The starting design was a 118-residue nanobody set against a DUF1508 domain-containing protein from Clostridiaceae, possibly one domain of the full protein. All structures and binding effects described here came from computation, not experiment.

Target sequence: MAFFQVKLNPSGRFYFVFCHQEDFSMVSRSYADRAQLEESIVQLRKFSDLYEIIDRHPPAFYPCFLIHKECSGQVFFQAYGLKGDLIMTSMPFHTLAECQKAIAALKQRAKDSKVQDLT

Starting nanobody: EVQLVESGGGLVQPGGSLRLSCAASDYDDLFYYMGWYRQAPGKGREFVAAIYFFGITYYADSVKGRFTISRDNSKNTVYLQMNSLRAEDTAVYYCAADLVGADGKEYWGQGTQVTVSS

This is the structural model for those sequences.
Amino acid sequence: MAFFQVKLNPSGRFYFVFCHQEDFSMVSRSYADRAQLEESIVQLRKFSDLYEIIDRHPPAFYPCFLIHKECSGQVFFQAYGLKGDLIMTSMPFHTLAECQKAIAALKQRAKDSKVQDLT
Amino acid sequence: EVQLVESGGGLVQPGGSLRLSCAASDYDDLFYYMGWYRQAPGKGREFVAAIYFFGITYYADSVKGRFTISRDNSKNTVYLQMNSLRAEDTAVYYCAADLVGADGKEYWGQGTQVTVSS
């Protein structure tokens, strides 16, 4: 089961998480404006299957998923929207293959993922 | 801006234990991770342990099995339980944190001294 959850942080700013079953999670940046958060969720739900996957920094194109590789072997990715804004950051993965599978799952499942309002 | 305050340092004998705390205040965003670094005299700062927003933890090889990082889910407070302390663990321990959405900006505490000596 894949879903978005909208939450408030302790400072009263909005953020959301994406959960894909028990496999992986992502956390969004914080927003002062709920409308900007909702636009970001819509962007992921409707368009993220078309995002380019980029592993070079800085990315040459937006929107994109940007893969980060650490010297320790840990890997994670970020979703950047149309304006080059950071939307979400994934949990760390042990391998590039796990990270790539998570991006593929997000691209496949985001459109059908329900949004739970926990504010 | 974010303030990180360490506590719990001190003098301890080899084989002893200490628990460090790092409390975060004055913040308006989420932490991607919080963790600990240390610096011995004449050496560079080295990674010790971190805990991520997602609950995942990492440890430097030199402390794995002896140190445990944990977090209070109701507060932005992290703890470092240090067991089986050795002389080479002597250092100033710094709390560090990275915010979700901050473009590489890291926040650092002032440090707390840990001295392992007989």

Residues are numbered sequentially along each chain, not by an antibody scheme. The nanobody lay mainly against the target's strands. In CDR1, Asp28, Asp29 and Leu30 met the target's Asn9, Arg13, Tyr15 and Ser30, while Tyr32 reached its Thr89 and Ser90. CDR2 covered a largely hydrophobic patch that included the target's Val17, Val27, Met91 and Pro92. CDR3 touched the target's Val27 through Val100.

Each round made two swaps in the binder and was compared with the incumbent, the best design up to that point.

## Round 1: Positions 28 and 33

Aspartate 28, which lay against the target's Arg13, went to glutamate, and tyrosine 33, with no steady contact, to arginine. The result was about as good a predicted binder as the start, which remained the incumbent. Glu28 made backbone hydrogen bonds to the target's Asn9, Ser11, Arg13 and Ser30, and Arg33 only grazed its Glu70. Backbone bonds need no particular side chain, so the longer acid may have added little.

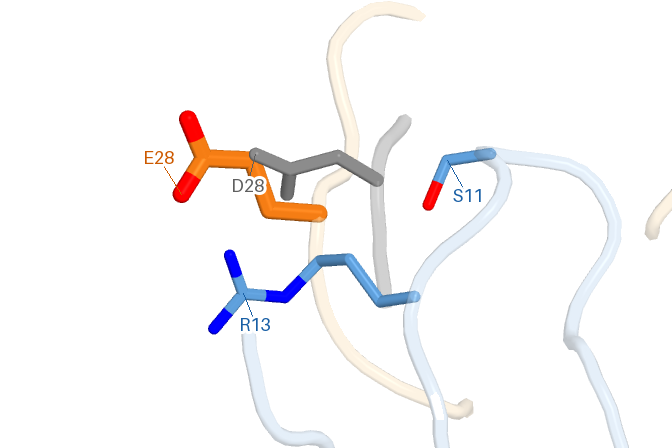
Aspartate 28 to glutamate near the target's Ser11 and Arg13, with the old side chain gray, the new one orange and target residues blue. The close-ups each come from a single predicted structure, whose polar contacts are dashed; some don't hold up in repeat predictions, and the text doesn't count them.

## Round 2: Positions 32 and 52

Tyrosine 32 to arginine was paired with tyrosine 52 to proline. Tyr32 had packed on the target's Thr89 and hydrogen-bonded to its Ser90 backbone, and Tyr52 had rested on its Pro92. This made a poorer predicted binder and was dropped. No reliable pose emerged, so the cause is uncertain, though two packing rings were removed and proline can distort a loop.

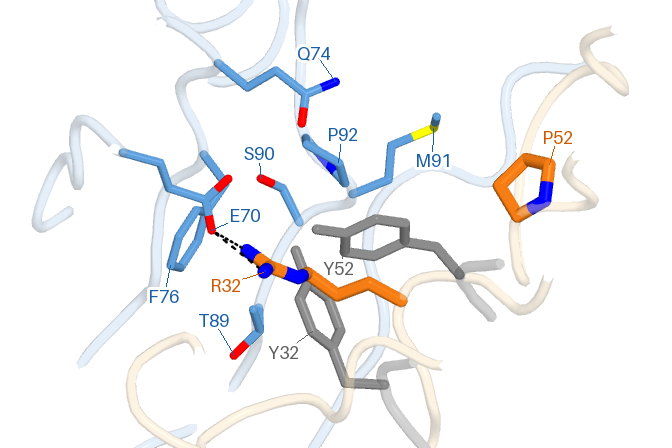
Tyrosine 32 to arginine and tyrosine 52 to proline, with the target's Thr89, Ser90 and Pro92.

## Round 3: Positions 32 and 33

Tyrosine 32, still on the target's Thr89 and Ser90, went to tryptophan, and the uninvolved tyrosine 33 to arginine. A better predicted binder resulted and became the incumbent. Trp32 kept the old contacts and added the target's Phe76, Arg33 formed a salt bridge with its Glu70, and the binder's Tyr52 gained a hydrogen bond to its Gln74. Arg33 had brought no gain alongside Glu28, so the broader ring probably mattered, perhaps by helping the salt bridge form.

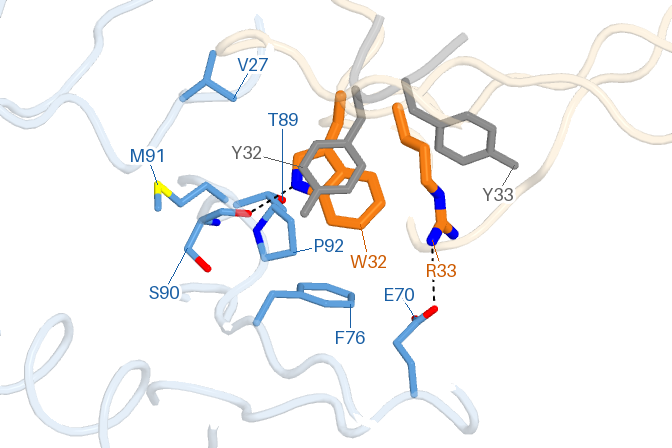
Tyrosine 32 to tryptophan and tyrosine 33 to arginine, with the target's Glu70, Phe76 and Thr89.

## Round 4: Positions 58 and 102

The swaps were tyrosine 58 to histidine and alanine 102 to tyrosine. Tyr58 had touched the target's Gln74, Pro92 and His94, while Ala102 had no steady partner. The pair gave a better predicted binder and was kept. His58 touched only Gln74 and Tyr102 made no lasting contact, so the contacts do not explain the gain.

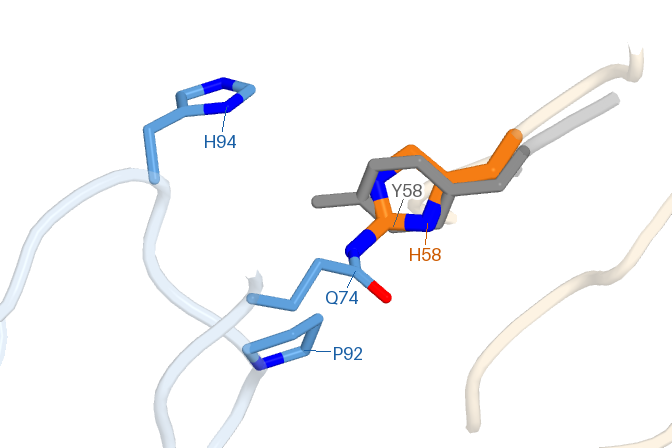
Tyrosine 58 to histidine, with the target's Gln74, Pro92 and His94.

## Round 5: Positions 30 and 103

Leucine 30 to valine altered a residue lying on the target's Asn9 and Tyr15, and aspartate 103 to threonine one hydrogen-bonded to its Tyr80. This design was a better predicted binder and took over. Val30 retained Tyr15, and Thr103 had no steady contact. The binder's Phe53 and Phe54 gained packing on the target's Val17 and Ser90 respectively, hinting that the loops had settled more snugly.

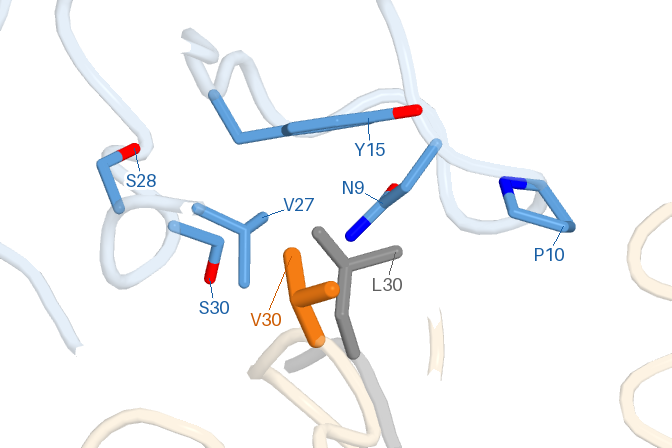
Leucine 30 to valine, with the target's Asn9 and Tyr15.

## Round 6: Positions 30 and 54

Valine 30, on the target's Tyr15, went to histidine, as did phenylalanine 54, which spanned the target's Ser25, Met26, Val27, Ser90 and Met91. The design was a far poorer predicted binder and was discarded. His30 touched the target's Tyr15 and Ser30, but His54 held only Ser25 and Met91. A smaller, polar ring probably covered this greasy patch badly.

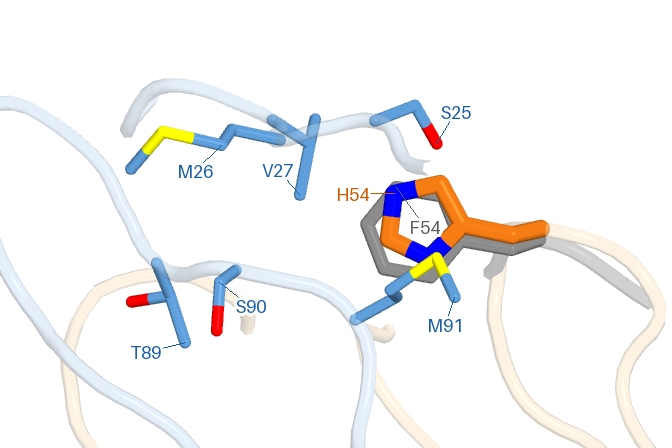
Phenylalanine 54 to histidine, with the target's Ser25, Met26, Val27 and Met91.

## Round 7: Positions 53 and 54

Phenylalanine 53 to tryptophan came with phenylalanine 54 to leucine. Phe53 had packed on the target's Tyr15, Val17 and Val27, beside the patch under Phe54. The incumbent stayed, as this was a much poorer predicted binder with no trustworthy pose. Both replacements were hydrophobic, which suggests that shape also mattered here.

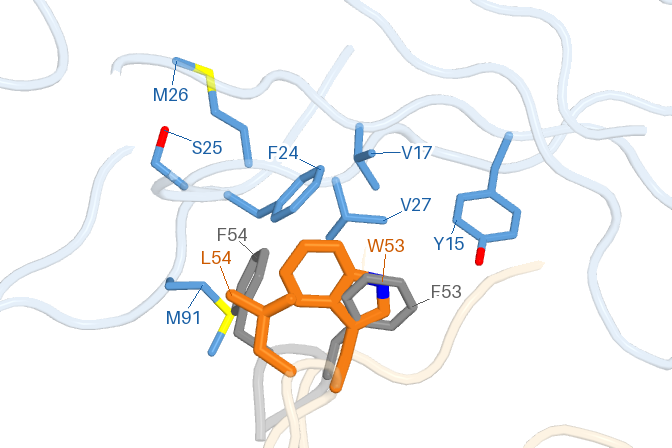
Phenylalanine 53 to tryptophan and phenylalanine 54 to leucine, with the target's Tyr15, Val17 and Val27.

## Round 8: Positions 28 and 52

Aspartate 28 went to lysine and tyrosine 52 to phenylalanine. Asp28 had lain on the target's Arg13 and made backbone bonds to it and Ser30, while Tyr52 had engaged the target's Gln74 and Pro92. Out came a far poorer predicted binder, which was set aside. Lys28 kept the backbone bonds but put positive charge beside Arg13, and Phe52 lacked the hydroxyl to bond with Gln74. Either could account for the loss.

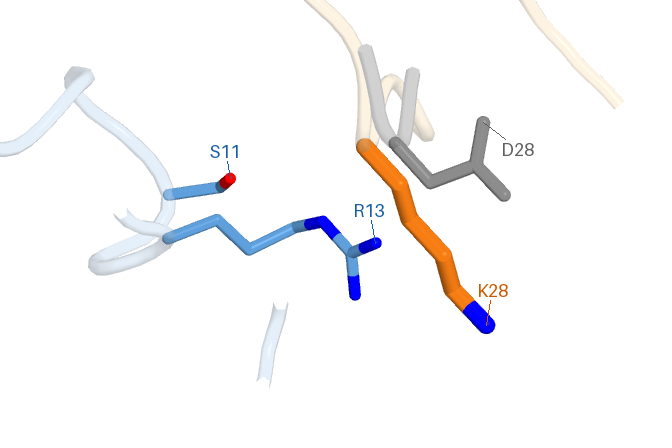
Aspartate 28 to lysine, with the target's Ser11 and Arg13.

## Round 9: Positions 28 and 54

Aspartate 28, beside the target's Arg13, went to arginine, and phenylalanine 54, over its Val27 and Met91, to alanine. This was a much poorer predicted binder and went no further. Without a dependable pose, charge repulsion and an uncovered hydrophobic patch are only plausible explanations.

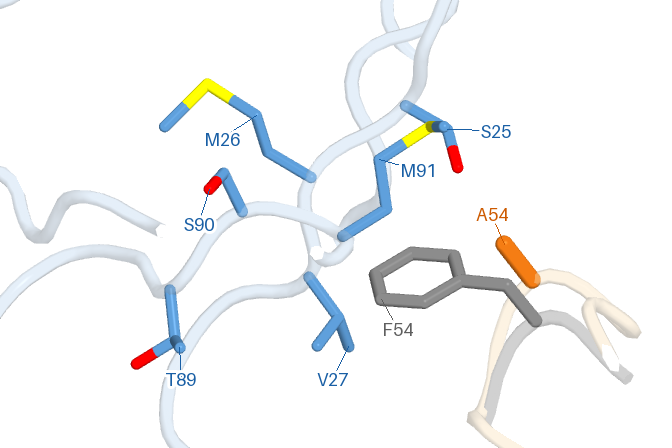
Phenylalanine 54 to alanine, with the target's Met26, Val27 and Met91.

## Round 10: Positions 54 and 102

Phenylalanine 54 to histidine, on the same patch, accompanied tyrosine 102 to tryptophan, where Tyr102 now brushed the target's Gln78 and Leu86. The incumbent held against a far poorer predicted binder that could not be placed with confidence. His54 had now failed with two different partners, making it the likelier cause.

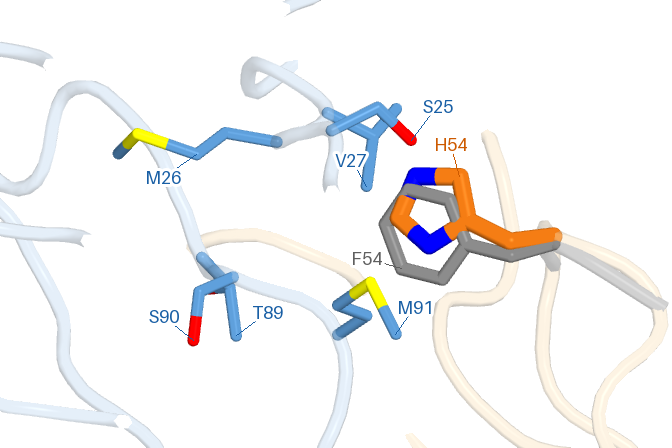
Phenylalanine 54 to histidine, with the target's Ser25, Val27, Ser90 and Met91.

## Round 11: Positions 100 and 104

Valine 100, by now against the target's Ser28 and Arg29, went to leucine, and glycine 104, without a steady contact, to methionine. These swaps yielded a better predicted binder and were carried forward. Leu100 packed on the target's Arg29, Leu86 and Thr89 and formed a backbone-to-backbone hydrogen bond with its Ser30. Met104 lightly touched the target's Phe76, Gln78 and Leu86, and the binder's Tyr102 bonded to the target's Lys83 backbone. The longer nonpolar side chains seemingly seated CDR3 more fully.

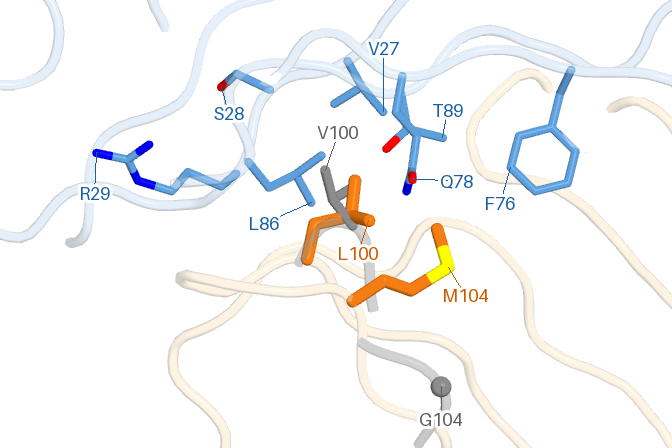
Valine 100 to leucine and glycine 104 to methionine, with the target's Arg29, Phe76, Leu86 and Thr89.

## Round 12: Positions 31 and 56

Phenylalanine 31 to isoleucine changed a residue with no steady contact, and isoleucine 56 to asparagine one lying on the target's Met91 and Pro92. The new design was a better predicted binder and replaced the incumbent. Ile31 stayed off the target and Asn56 kept only Pro92. The binder's Val30 gained a backbone bond to the target's Ser30, but the contacts offer no clear reason for the improvement.

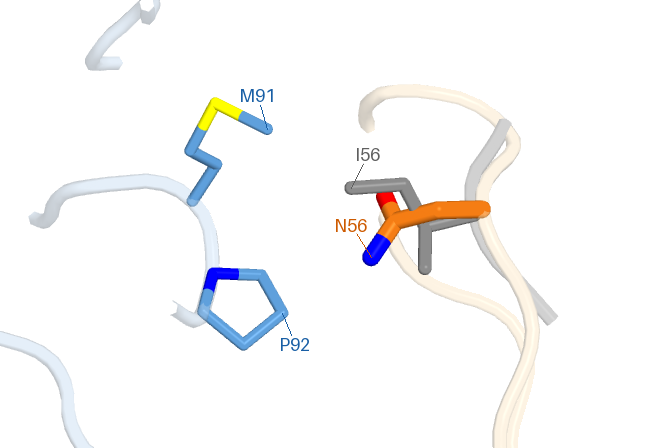
Isoleucine 56 to asparagine, with the target's Met91 and Pro92.

## Round 13: Positions 32 and 54

Tryptophan 32, on the target's Phe76, Thr89 and Ser90, went to phenylalanine, and phenylalanine 54, spanning its Ser25 to Val27, Ser90 and Met91, to methionine. The variant was a poorer predicted binder and was not kept. Phe32 still packed but had no donor for the Ser90 backbone bond, and Met54 lost Ser90 and Met91. Both losses probably weakened the hold on that strand.

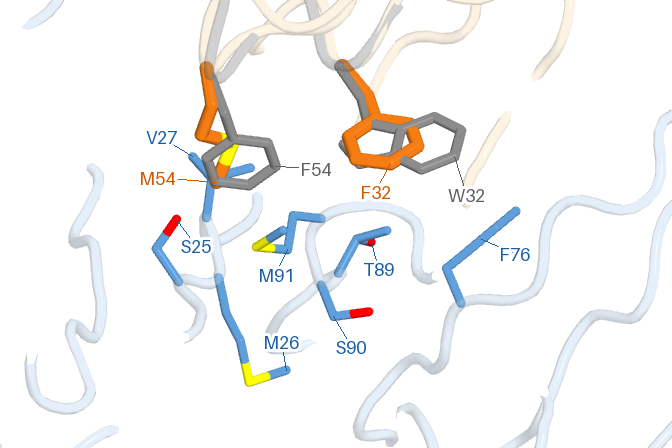
Tryptophan 32 to phenylalanine and phenylalanine 54 to methionine, with the target's Phe76, Ser90 and Met91.

## Round 14: Positions 54 and 100

Phenylalanine 54, on its usual patch, went to isoleucine, and leucine 100, among the target's Arg29, Leu86 and Thr89, to tryptophan. A far poorer predicted binder followed, leaving the incumbent in place. No credible pose was found. Losing the flat ring at 54 could suffice, though Trp100 may also have been too bulky.

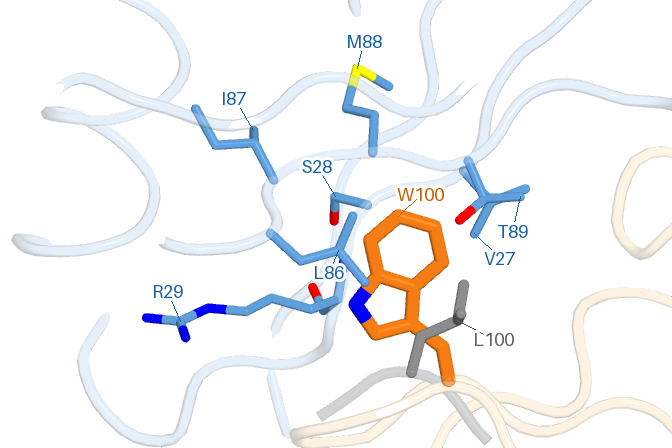
Leucine 100 to tryptophan, with the target's Arg29, Leu86 and Thr89.

## Round 15: Positions 53 and 103

Phenylalanine 53 to tyrosine joined threonine 103 to valine. Phe53 had covered the target's Tyr15, Val17 and Val27, and Thr103 had skimmed its Leu86. The design was neither a better nor a poorer predicted binder to any clear degree, so the incumbent stood. Tyr53 kept the packing and added a hydrogen bond to Tyr15, while Val103 remained marginal. The new bond may merely have replaced one to water.

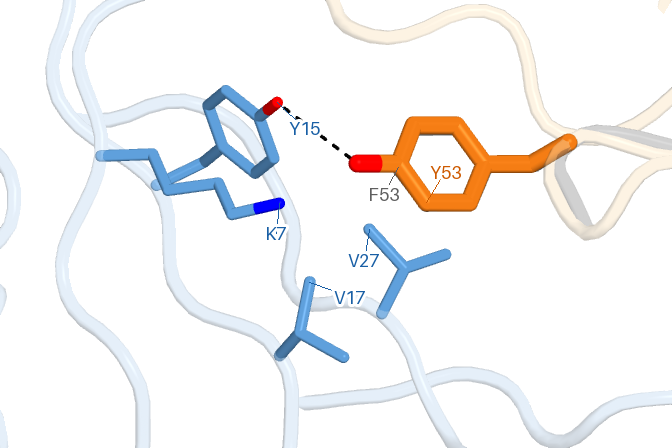
Phenylalanine 53 to tyrosine, with the target's Tyr15, Val17 and Val27.

## Round 16: Positions 100 and 102

Leucine 100 went back to valine and tyrosine 102 to alanine. Leu100 had engaged the target's Arg29, Ser30, Leu86 and Thr89, and Tyr102 had packed on its Asp85 and bonded to the backbones of its Lys83 and Leu86. Reverting gave a poorer predicted binder, which was dropped. Val100 reached only the target's Ser28 and Arg29, and Ala102 had no steady contact, so CDR3 had apparently lost much of its grip.

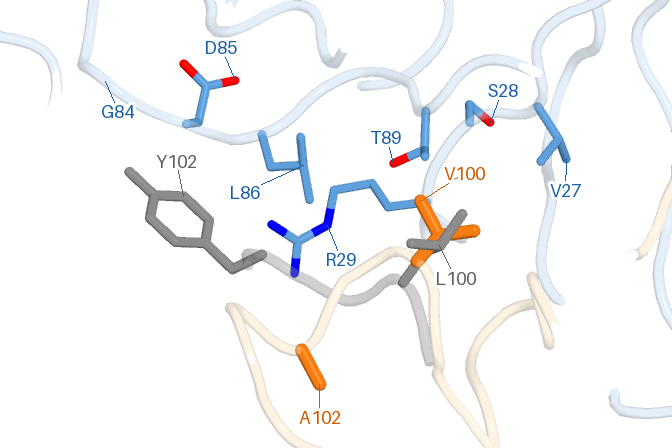
Leucine 100 to valine and tyrosine 102 to alanine, with the target's Arg29, Asp85 and Leu86.

## Round 17: Positions 56 and 102

Asparagine 56, on the target's Pro92, went to glycine, and tyrosine 102, along its Lys83 to Leu86 loop, to arginine. This was a roughly equal predicted binder, and the incumbent was unchanged. Gly56 lost its contact. Arg102 kept the backbone bond to Leu86 and formed a salt bridge with the target's Asp85, but sat near its Arg29, so attraction and repulsion may have cancelled.

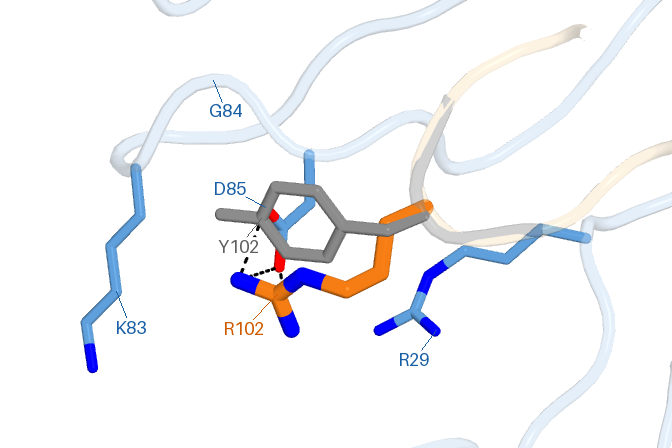
Tyrosine 102 to arginine, with the target's Arg29, Lys83 and Asp85.

## Round 18: Positions 58 and 104

Histidine 58, on the target's Gln74, went to tyrosine, and methionine 104, on its Phe76, to arginine. The pair made a poorer predicted binder and was not adopted. Tyr58 regained the target's Pro92 and His94, while Arg104 only grazed its His68, Phe76, Gln78 and Leu86. Trading nonpolar packing for a charge may have hurt, and round 4 had also favored the design with histidine at 58.

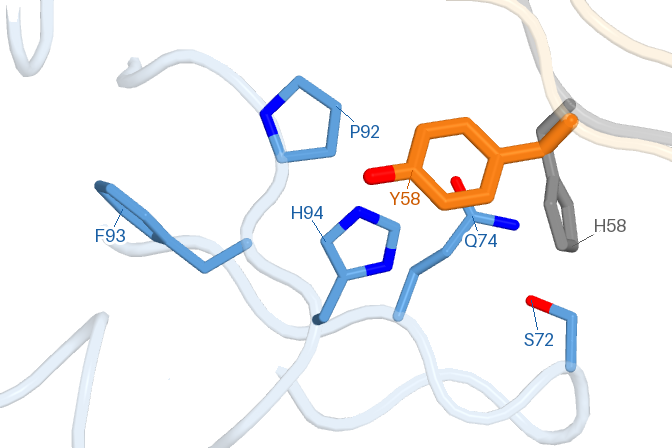
Histidine 58 to tyrosine, with the target's Gln74, Pro92 and His94.

## The final design

The best design came from round 12 and carried the swaps of rounds 3, 4, 5, 11 and 12. It was a far better predicted binder than the start, with a confidently modelled interface.

Final nanobody: EVQLVESGGGLVQPGGSLRLSCAASDYDDVIWRMGWYRQAPGKGREFVAAIYFFGNTHYADSVKGRFTISRDNSKNTVYLQMNSLRAEDTAVYYCAADLLGYTMKEYWGQGTQVTVSS

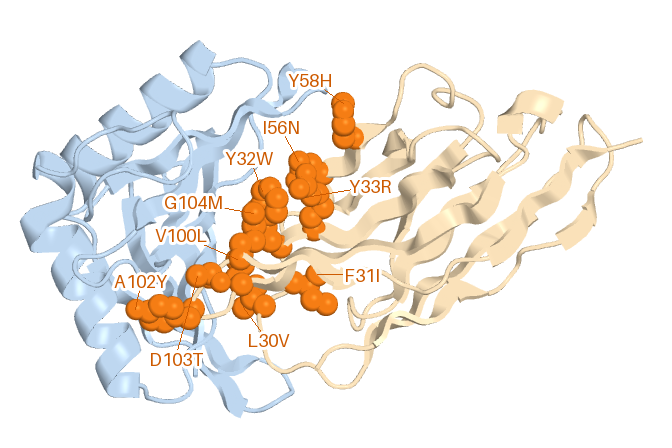
The whole final complex, with the target pale blue, the binder pale orange and side chains that differ from the start as orange spheres.

## What this target wants

The predictions favored an aromatic core in the binder: phenylalanine at 54 over the target's Ser25 to Val27, Ser90 and Met91, phenylalanine or tyrosine at 53 over its Tyr15, Val17 and Val27, and tryptophan at 32 to pack on its Phe76 and Thr89 and bond to the Ser90 backbone. Every design that replaced Phe54 fared worse, although each carried a second swap.

Around that core, they favored acids at 28 and 29 facing the target's Arg13, arginine at 33 facing its Glu70, and tyrosine at 52 bonding to its Gln74. In CDR3, they favored leucine at 100, tyrosine or arginine at 102 near the target's Asp85, and methionine at 104 against its Phe76. Val30 and His58 arrived in improving pairs for less clear reasons, and positions 56 and 103 seemed tolerant.

As far as paired swaps can show, the predictions argued against positive charge at 28, losing the hydrogen-bond donors at 32 and 52, shrinking 100 and 102 together and, most consistently, giving up the phenyl ring at 54.